# Substitutions in an antibody Fv against a Lentimonas protein

The target was an unannotated protein from an unclassified Lentimonas, possibly just one domain of it.

Target sequence: MILEPGETIFVASRRNFESDQRRHFVGTVERCTETTVRAIGYVFMMNLNKRFEKKPEKRTQIFSLIDSRIIINVLPSGASLDHIEYISQANRLYLCDGQDFIYDINEFRTG

Starting Fv, numbered sequentially along each chain: VH: QVQLVQSGAEVKKPGSSVKVSCKASGGSSSYVLASWVRQAPGQGLEWMGGIMLRSGGTNYAQKFQGRVTITADESTSTAYMELSSLRSEDTAVYYCARVDLEDTPFDFWGQGTLVTVSS VL: DIVMTQSPDSLAVSLGERATINCKSSQSLDSNLPLFSGPAWYQQKPGQPPKLLIYWTSNRASGVPDRFSGSGSGTDFTLTISSLQAEDVAVYYCQQGRMFRFTFGQGTKVEIK

Computed backbone of the complex, before any changes:
Amino acid sequence: MILEPGETIFVASRRNFESDQRRHFVGTVERCTETTVRAIGYVFMMNLNKRFEKKPEKRTQIFSLIDSRIIINVLPSGASLDHIEYISQANRLYLCDGQDFIYDINEFRTG
Amino acid sequence: QVQLVQSGAEVKKPGSSVKVSCKASGGSSSYVLASWVRQAPGQGLEWMGGIMLRSGGTNYAQKFQGRVTITADESTSTAYMELSSLRSEDTAVYYCARVDLEDTPFDFWGQGTLVTVSS
Amino acid sequence: DIVMTQSPDSLAVSLGERATINCKSSQSLDSNLPLFSGPAWYQQKPGQPPKLLIYWTSNRASGVPDRFSGSGSGTDFTLTISSLQAEDVAVYYCQQGRMFRFTFGQGTKVEIK
């Protein structure tokens, strides 16, 4: 298995059209198959000020592992998922939990 | 533009708890950490802990772990710090401070709340 | 937690002379995570909350006079007051905030000689 239950993932999607919604998902793997992953976490969507906003609802999402538009990054363990936020400092985007988890996601700041 | 207004001074007996409030006005950033710093008479500054106002994520100084609880109400822009099992050495001025995670750390401070613990 | 150690504990300086305060951290404050790129410095006068002077090692906060400057890297940092004025009599603190865990130095009292 490429992904294991309990792993924290960051998911970005390539846009097909300029008008497509820019979104990310940060969550924990619940189950996976050879071609799919089921994860529980939070969606972040870009607002009119070109900043990602966390949607408040915890969501279960299923991603195809064979979808070439999906970029799945396995993050270091230890993040407090319920406190995940995005922060920007020195013109770089970071994912943090307000405790001791910080991860640079700046390459995805535009989608 | 940001103003932090704290609740008034308190006199407490050993063994009791105190809860201090800190209300912010004039803020515009959504990435704010509300933090608590105390200063005993004639002593230096001592960070106690903080809370991310939006998410509720907390971090506490090791010295205060287990005795301090920091909470927040984002809708009223108010943070709270409760310190339990008070002792005479907890007599101090308790400051709230704002950390703008995208700008300047501890740029705005409350006026301070004197807590006196006496038997 | 990272310990911040200031020296000296107190300093007496003649008006118009240079005051230098050192701060040493127990771990390097050099960081690939810009949220933690060096210490801040605060001025505190009696009966007042601390006032931010310098952040991220060397950036002067808004409204702070040019005579205040910060420098350093690694574990060694310095606050310099190039020409001490009467209103600069205060206690000065360095502070780090790595991983959202903040610690302050013990403070340095600056007085007029």
């Amino acid at each position: 298995m490429i992904l294991e239950p309990g792993e924290t993932i960051f998911v970005a999607s390539r846009r097909n059209f300029e008008s497509d919604q820019r979104r990310h998902f940060v969550g924990t793997v619940e189950r996976c198959t050879e071609t799919t992953v089921r994860a529980i976490g939070y969606v972040f969507m870009m607002n009119l000020n070109k900043r990602f906003e966390k949607k408040p609802e915890k969501r279960t999402q299923i991603f195809s592992l064979i979808d070439s538009r999906i970029i799945i990054n396995v993050l270091p363990s230890g993040a407090s998922l319920d406190h995940i936020e995005y922060i920007s400092q020195a013109n770089r985007l970071y994912l943090c939990d307000g405790q001791d988890f910080i991860y640079d996601i700046n390459e995805f700041r535009t989608g | 533009q940001v103003q932090l207004v704290q609740s008034g001074a308190e006199v407490k007996k050993p063994g009791s708890s105190v809860k201090v409030s800190c209300k912010a006005s004039g803020g515009s950033s959504s990435y704010v950490l509300a933090s608590w710093v105390r200063q005993a008479p004639g002593q230096g500054l001592e960070w106690m802990g903080g809370i991310m106002l939006r998410s509720g994520g907390t971090n506490y100084a090791q010295k205060f772990q287990g005795r301090v609880t920091i909470t927040a109400d984002e809708s009223t822009s108010t943070a709270y710090m409760e310190l339990s099992s008070l002792r005479s050495e907890d007599t101090a001025v308790y400051y709230c401070a704002r950390v703008d995670l995208e700008d300047t750390p501890f740029d705005f401070w409350g006026q301070g709340t004197l807590v006196t613990v006496s038997s | 937690d990272i310990v911040m150690t200031q020296s000296p504990d107190s300093l007496a300086v003649s008006l118009g002379e240079r005051a230098t305060i050192n701060c040493k951290s127990s771990q390097s404050l050099d960081s690939n995570l810009p949220l933690f790129s060096g210490p801040a410095w605060y001025q505190q006068k009696p009966g007042q909350p601390p006032k931010l002077l310098i952040y991220w090692t060397s950036n002067r906060a808004s409204g702070v006079p040019d005579r205040f400057s910060g420098s350093g890297s690694g574990t060694d940092f310095t606050l310099t007051i190039s020409s001490l004025q009467a209103e600069d009599v205060a206690v000065y603190y360095c502070q780090q905030g790595r991983m959202f865990r903040f610690t302050f130095g013990q403070g340095t009292k600056v007085e007029i000689k």

No experiment stands behind the structures or binding outcomes here; all are computed predictions.

Step 1. With heavy-chain Y31M and light-chain F36Y, the predicted complex stayed about as strong as the starting design. Heavy-chain Y31 had rested against target I87, whereas methionine found no steady partner, and heavy-chain E102 lost its salt bridge to target R51. Light-chain Y36 kept the old ring's contact with target I102. The losses apparently cost little, and the starting design remained the running best.

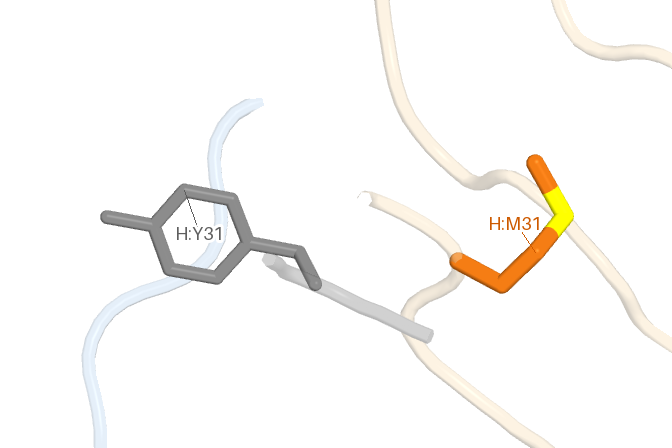
Heavy-chain Y31M, with the old binder laid onto the new pose; close-ups show old side chains in gray, new ones in orange and target residues in blue, though none is near enough here. Here and below, any dashes link polar atoms that lie close in one sampled model; the text goes by what most predictions agree on, which may be fewer bonds.

Step 2. For light-chain F100Y, the predicted direction of binding was downward. The phenylalanine, in CDR-L3, had nestled among target I87, C96, G98 and I102, and the tyrosine variant could not be placed reliably. That largely nonpolar patch may be a poor home for a hydroxyl, which sheds water when buried. Phenylalanine stayed.

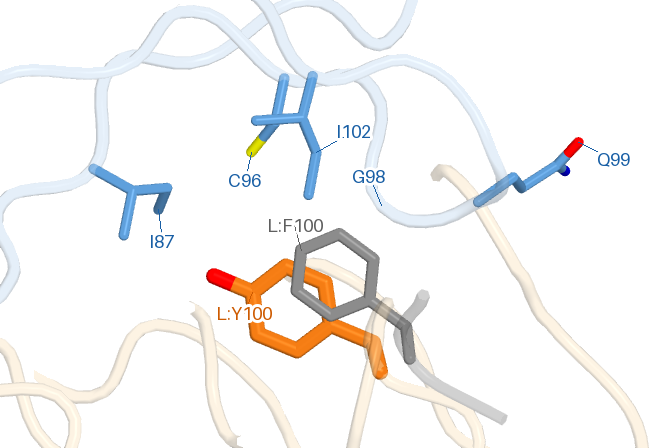
Light-chain F100Y beside target I87, C96, G98, Q99 and I102.

Step 3. On heavy-chain R54S and S55R together, predicted binding went down. In CDR-H2, R54 had only grazed target E85, while S55 sat against target H83 and E85. Moving arginine one place along left the docking uncertain. Its bulk may not have fitted the serine's spot, though either substitution could have been responsible, and neither was kept.

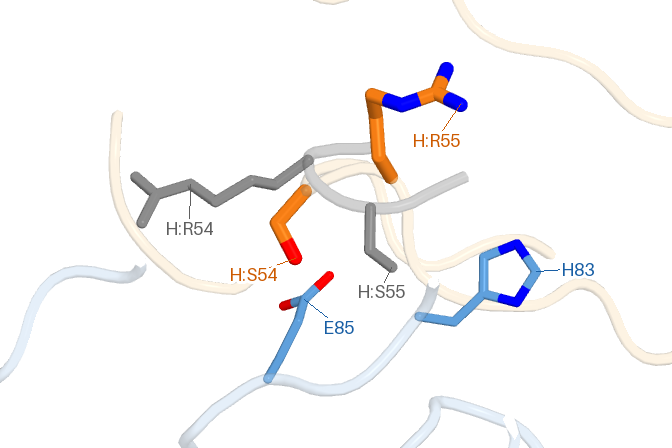
Heavy-chain R54S and S55R near target H83 and E85, with the variant laid onto the earlier pose.

Step 4. What heavy-chain S55T did, basically, was reduce predicted binding. Threonine keeps serine's hydroxyl and adds only a methyl branch, yet no dependable pose emerged. The fit against target H83 and E85 may have been too close for branching, so serine remained.

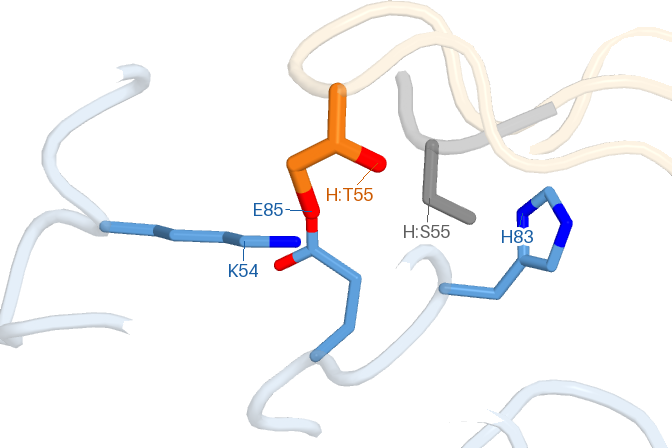
Heavy-chain S55T with target K54, H83 and E85.

Step 5. There was reason to expect that light-chain L33F and P34Q made binding neither stronger nor weaker. In CDR-L1, phenylalanine kept leucine's contact with target Y94 and also reached target I102. Glutamine held on to target A90 but lost proline's contact with target Y94. The gain and loss may have cancelled, and the running best was unchanged.

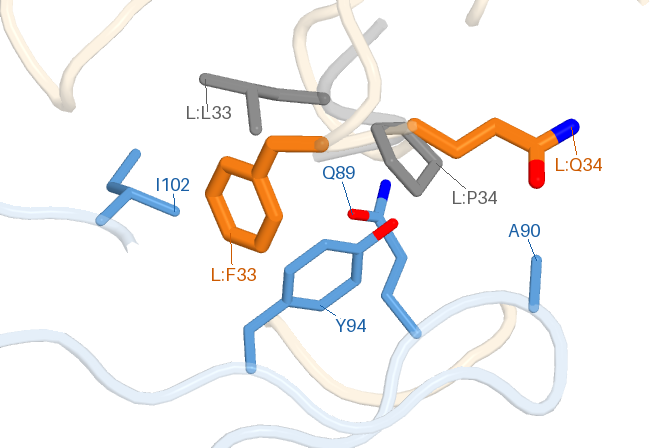
Light-chain L33F and P34Q with target Q89, A90, Y94 and I102.

Step 6. Owing to heavy-chain G56K and light-chain F100H, the modelled complex weakened, and its arrangement became uncertain. The glycine had only skimmed target H83, while the phenylalanine had occupied the patch around target I87, C96 and I102. A more polar ring may again have suited that patch poorly, but lysine could also have disturbed CDR-H2. Both were dropped.

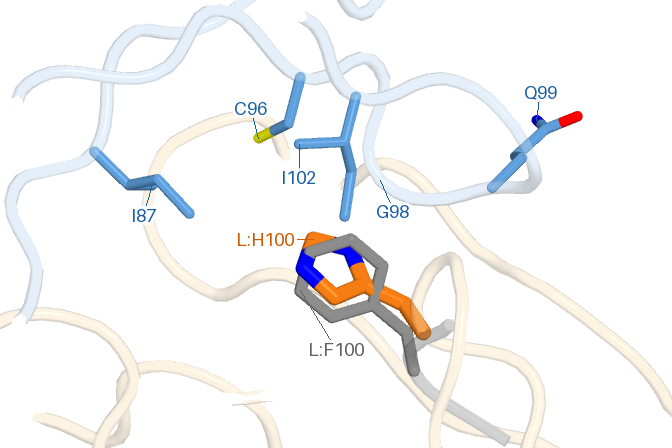
Light-chain F100H with target I87, C96, G98, Q99 and I102.

Step 7. For heavy-chain D103K with light-chain L33G, predicted binding moved upward. Neither aspartate nor lysine touched the target steadily, and glycine gave up most of leucine's contact with target Y94. The gains lay elsewhere: heavy-chain Y31 hydrogen-bonded to target R51, heavy-chain R54 settled against target E85, and heavy-chain E102 bonded to the backbone of target S88. The charge reversal in CDR-H3 or the looser CDR-L1 may have let the Fv reseat. The pair entered the running best together.

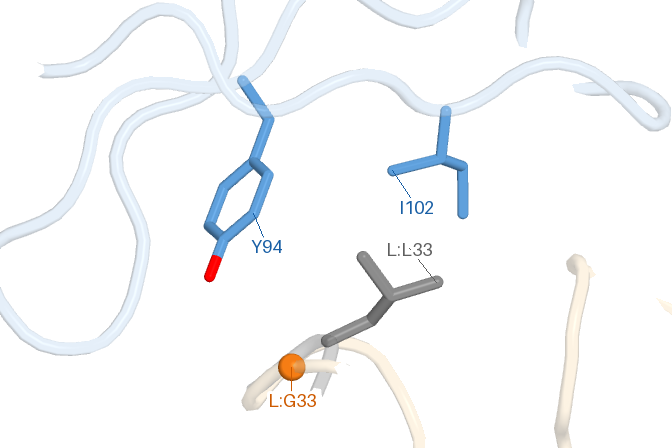
Light-chain L33G near target Y94 and I102.

Step 8. With heavy-chain S55A, predicted binding fell. Alanine still lay against target H83 and E85, so the local contacts did not explain the drop, although heavy-chain Y31 slipped off target R51. Serine's hydroxyl plausibly helped beside these polar residues, and it was retained.

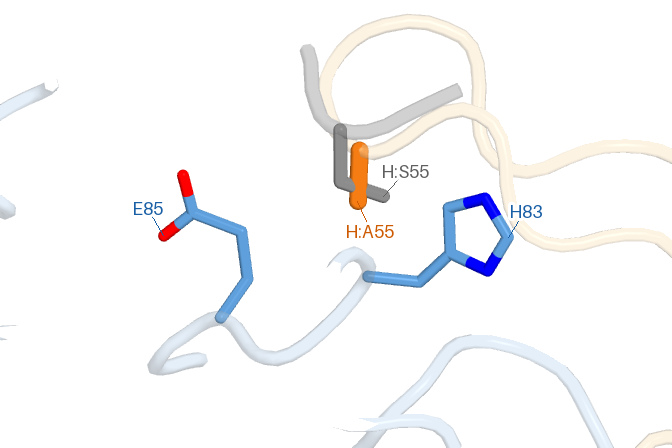
Heavy-chain S55A against target H83 and E85.

Step 9. The effect of heavy-chain G57Y was basically to reduce predicted binding. Glycine had lain just within reach of target H83, D97 and G98, and with tyrosine there was no trustworthy pose. The ring was probably too large for the gap, and it was not carried forward.

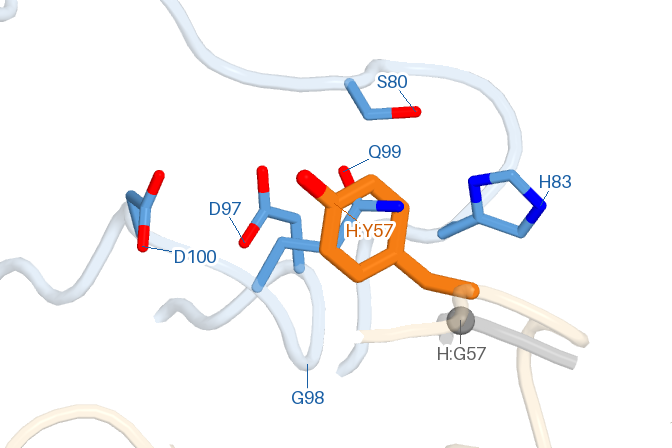
Heavy-chain G57Y near target S80, H83 and D97 through D100, with the variant laid onto the earlier pose.

Step 10. Heavy-chain S30D combined with S55A was expected to make binding weaker. Position 30, in CDR-H1, had no lasting target contact either way. Alanine kept serine's neighbors and added a backbone hydrogen bond to target H83, while heavy-chain Y31 reached target Y86, but heavy-chain R54 came away from target E85. The result echoed S55A alone, and the pair was discarded.

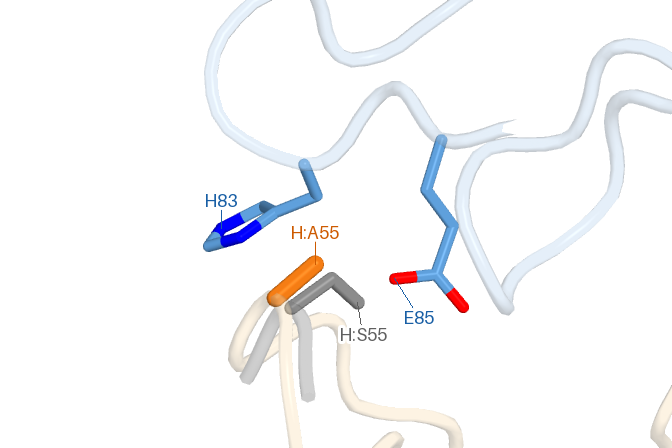
Heavy-chain S55A with target H83 and E85.

Step 11. Owing to heavy-chain M52S and G56L, the predicted complex weakened. Serine exchanged methionine's packing on target I87 and G98 for a hydrogen bond to target E85, and leucine, like glycine, hardly met target H83. Light-chain F100 picked up target I87, but heavy-chain R54 lost both its packing and its salt bridge with target E85. The new bond seemed poor compensation, and neither substitution stayed.

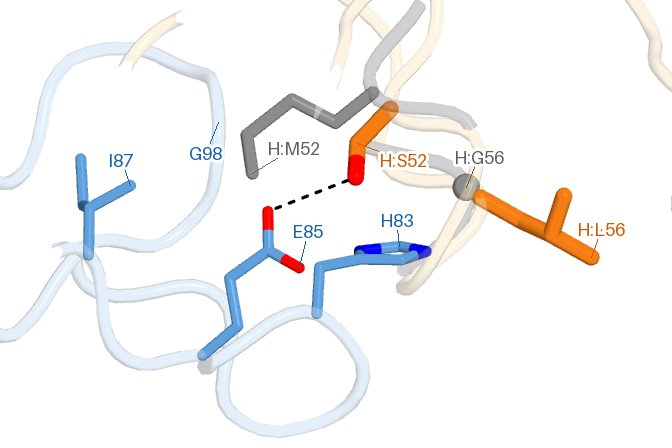
Heavy-chain M52S and G56L with target H83, E85, I87 and G98.

Step 12. For light-chain L35H, the computed trend in binding was downward. Leucine had lain against target Q89, Y94 and I102, with a backbone hydrogen bond to Q89, whereas histidine touched only target A90. Light-chain F36 took over the bond and heavy-chain M52 reached target E85, but these apparently could not replace the nonpolar packing. Leucine was kept.

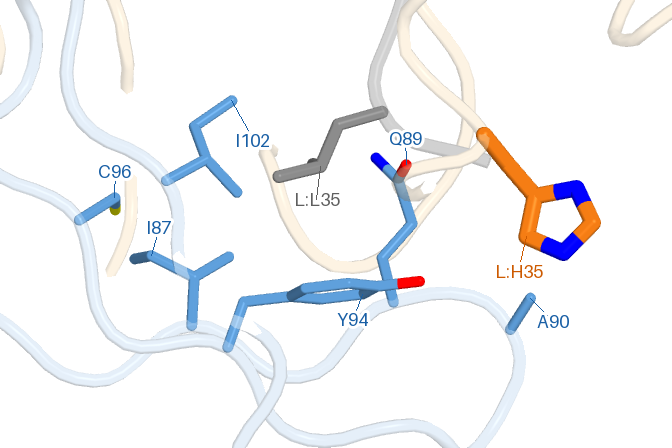
Light-chain L35H with target I87, Q89, A90, Y94, C96 and I102.

Step 13. With heavy-chain G57A, predicted binding went up. Alanine turned glycine's glancing contacts with target H83 and G98 into real packing, suggesting room for a methyl where a tyrosine ring had been too much. Heavy-chain S55 gained a hydrogen bond to target E85, and heavy-chain N59 moved its bond from the backbone of target Q99 to that of G98. Although heavy-chain Y31 left target I87, this became the running best.

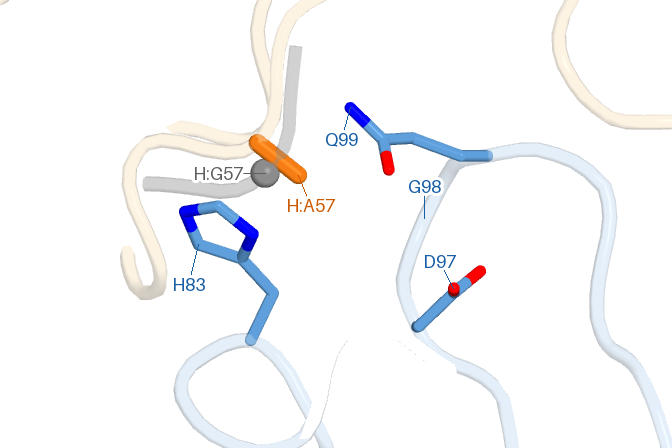
Heavy-chain G57A with target H83, D97, G98 and Q99.

Step 14. What heavy-chain N59V did was lower predicted binding. Asparagine had bonded to the backbone of target G98 and leaned on target Q99. Valine, whose side chain cannot hydrogen-bond, merely brushed G98. A new salt bridge between light-chain R101 and target D100 apparently did not make up for this, so asparagine stayed.

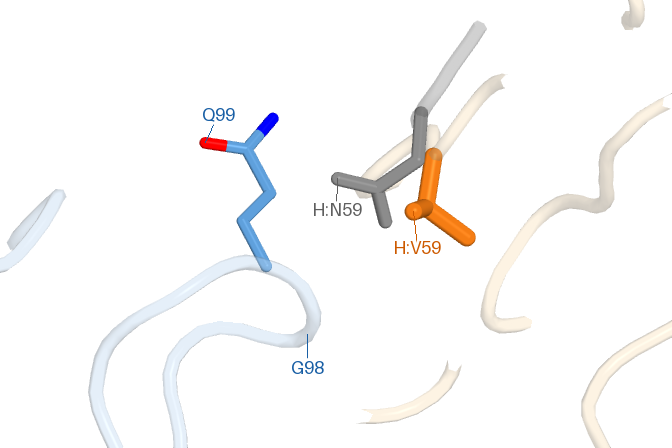
Heavy-chain N59V near target G98 and Q99.

Step 15. There was reason to expect that light-chain G33L and M99N made binding stronger. The restored leucine spanned target Q89, Y94 and I102, where glycine had scarcely reached Y94. Asparagine kept methionine's contact with target D100 but released target I102, which light-chain N32 now packed against and bonded through the target backbone. Light-chain L35 and W56 lost their packing on target Q89. The shorter residue at 99 may have made room for CDR-L1, but neither substitution was tested alone. Both joined the running best.

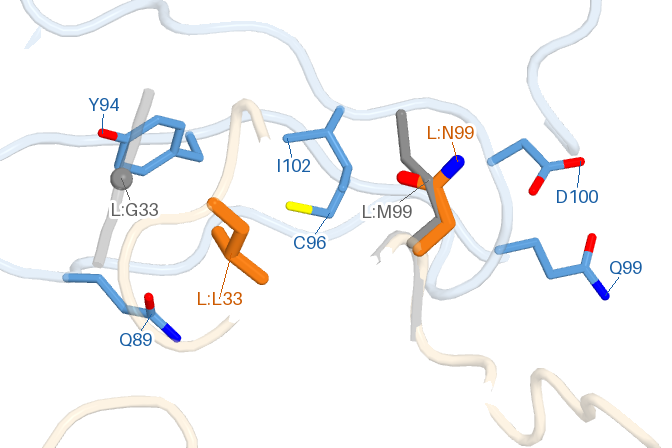
Light-chain G33L and M99N with target Q89, Y94, C96, Q99, D100 and I102.

Step 16. Owing to light-chain L33K and F100Y, the modelled complex weakened sharply. Lysine touched target I102 and bonded to its backbone but lost leucine's contacts with target Q89 and Y94. Tyrosine stayed on target G98 and Q99 but left I102. Light-chain N32 lost its hold on target I102 and light-chain P34 left target Q89, though light-chain L35 moved onto both. Adding polarity to this nonpolar cluster probably hurt, with each substitution's share unknown. Neither was kept.

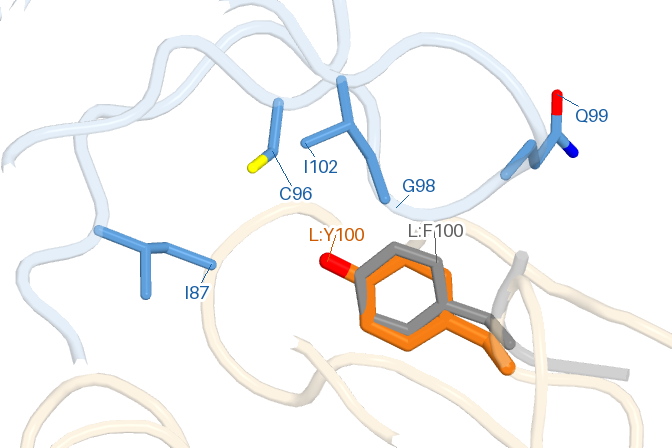
Light-chain F100Y among target I87, C96, G98, Q99 and I102.

The best design overall came from step 15 and carried heavy-chain G57A and D103K with light-chain M99N. It had a confidently modelled interface and was predicted to bind far better than the start.

Final Fv: VH: QVQLVQSGAEVKKPGSSVKVSCKASGGSSSYVLASWVRQAPGQGLEWMGGIMLRSGATNYAQKFQGRVTITADESTSTAYMELSSLRSEDTAVYYCARVDLEKTPFDFWGQGTLVTVSS VL: DIVMTQSPDSLAVSLGERATINCKSSQSLDSNLPLFSGPAWYQQKPGQPPKLLIYWTSNRASGVPDRFSGSGSGTDFTLTISSLQAEDVAVYYCQQGRNFRFTFGQGTKVEIK

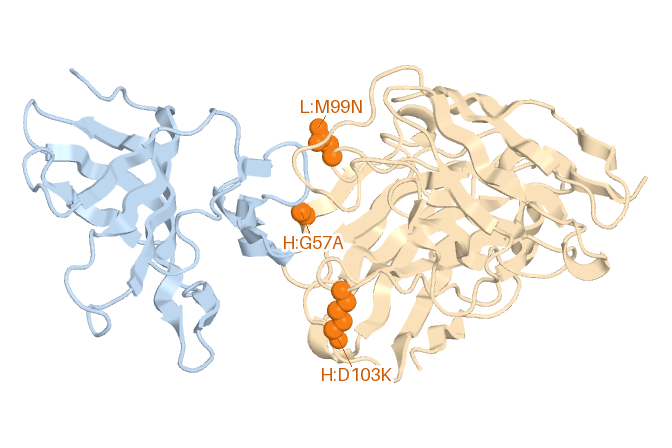
The final complex, with the target in pale blue, the binder in pale orange and side chains that differ from the start as orange spheres.

Against this target, the predictions favored small CDR-H2 residues facing target H83, E85 and G98: serine at heavy-chain 55 and alanine at 57. Heavy-chain N59 supplied an amide for the backbone of target G98, and heavy-chain R54 lay against target E85. In CDR-H3, heavy-chain L101 covered target I87 and E102 paired with target R51, though neither was varied.

Around target Q89, Y94 and I102, the predictions favored nonpolar side chains, with leucine at light-chain 33 and 35 and phenylalanine at 100. Glycine and phenylalanine were also tolerated at light-chain 33, and heavy-chain K103 and light-chain N99 gained only as members of pairs. The predictions argued against replacing heavy-chain S55, putting a large ring at heavy-chain 57, removing the amide at heavy-chain 59, or placing more polar rings at light-chain 35 and 100.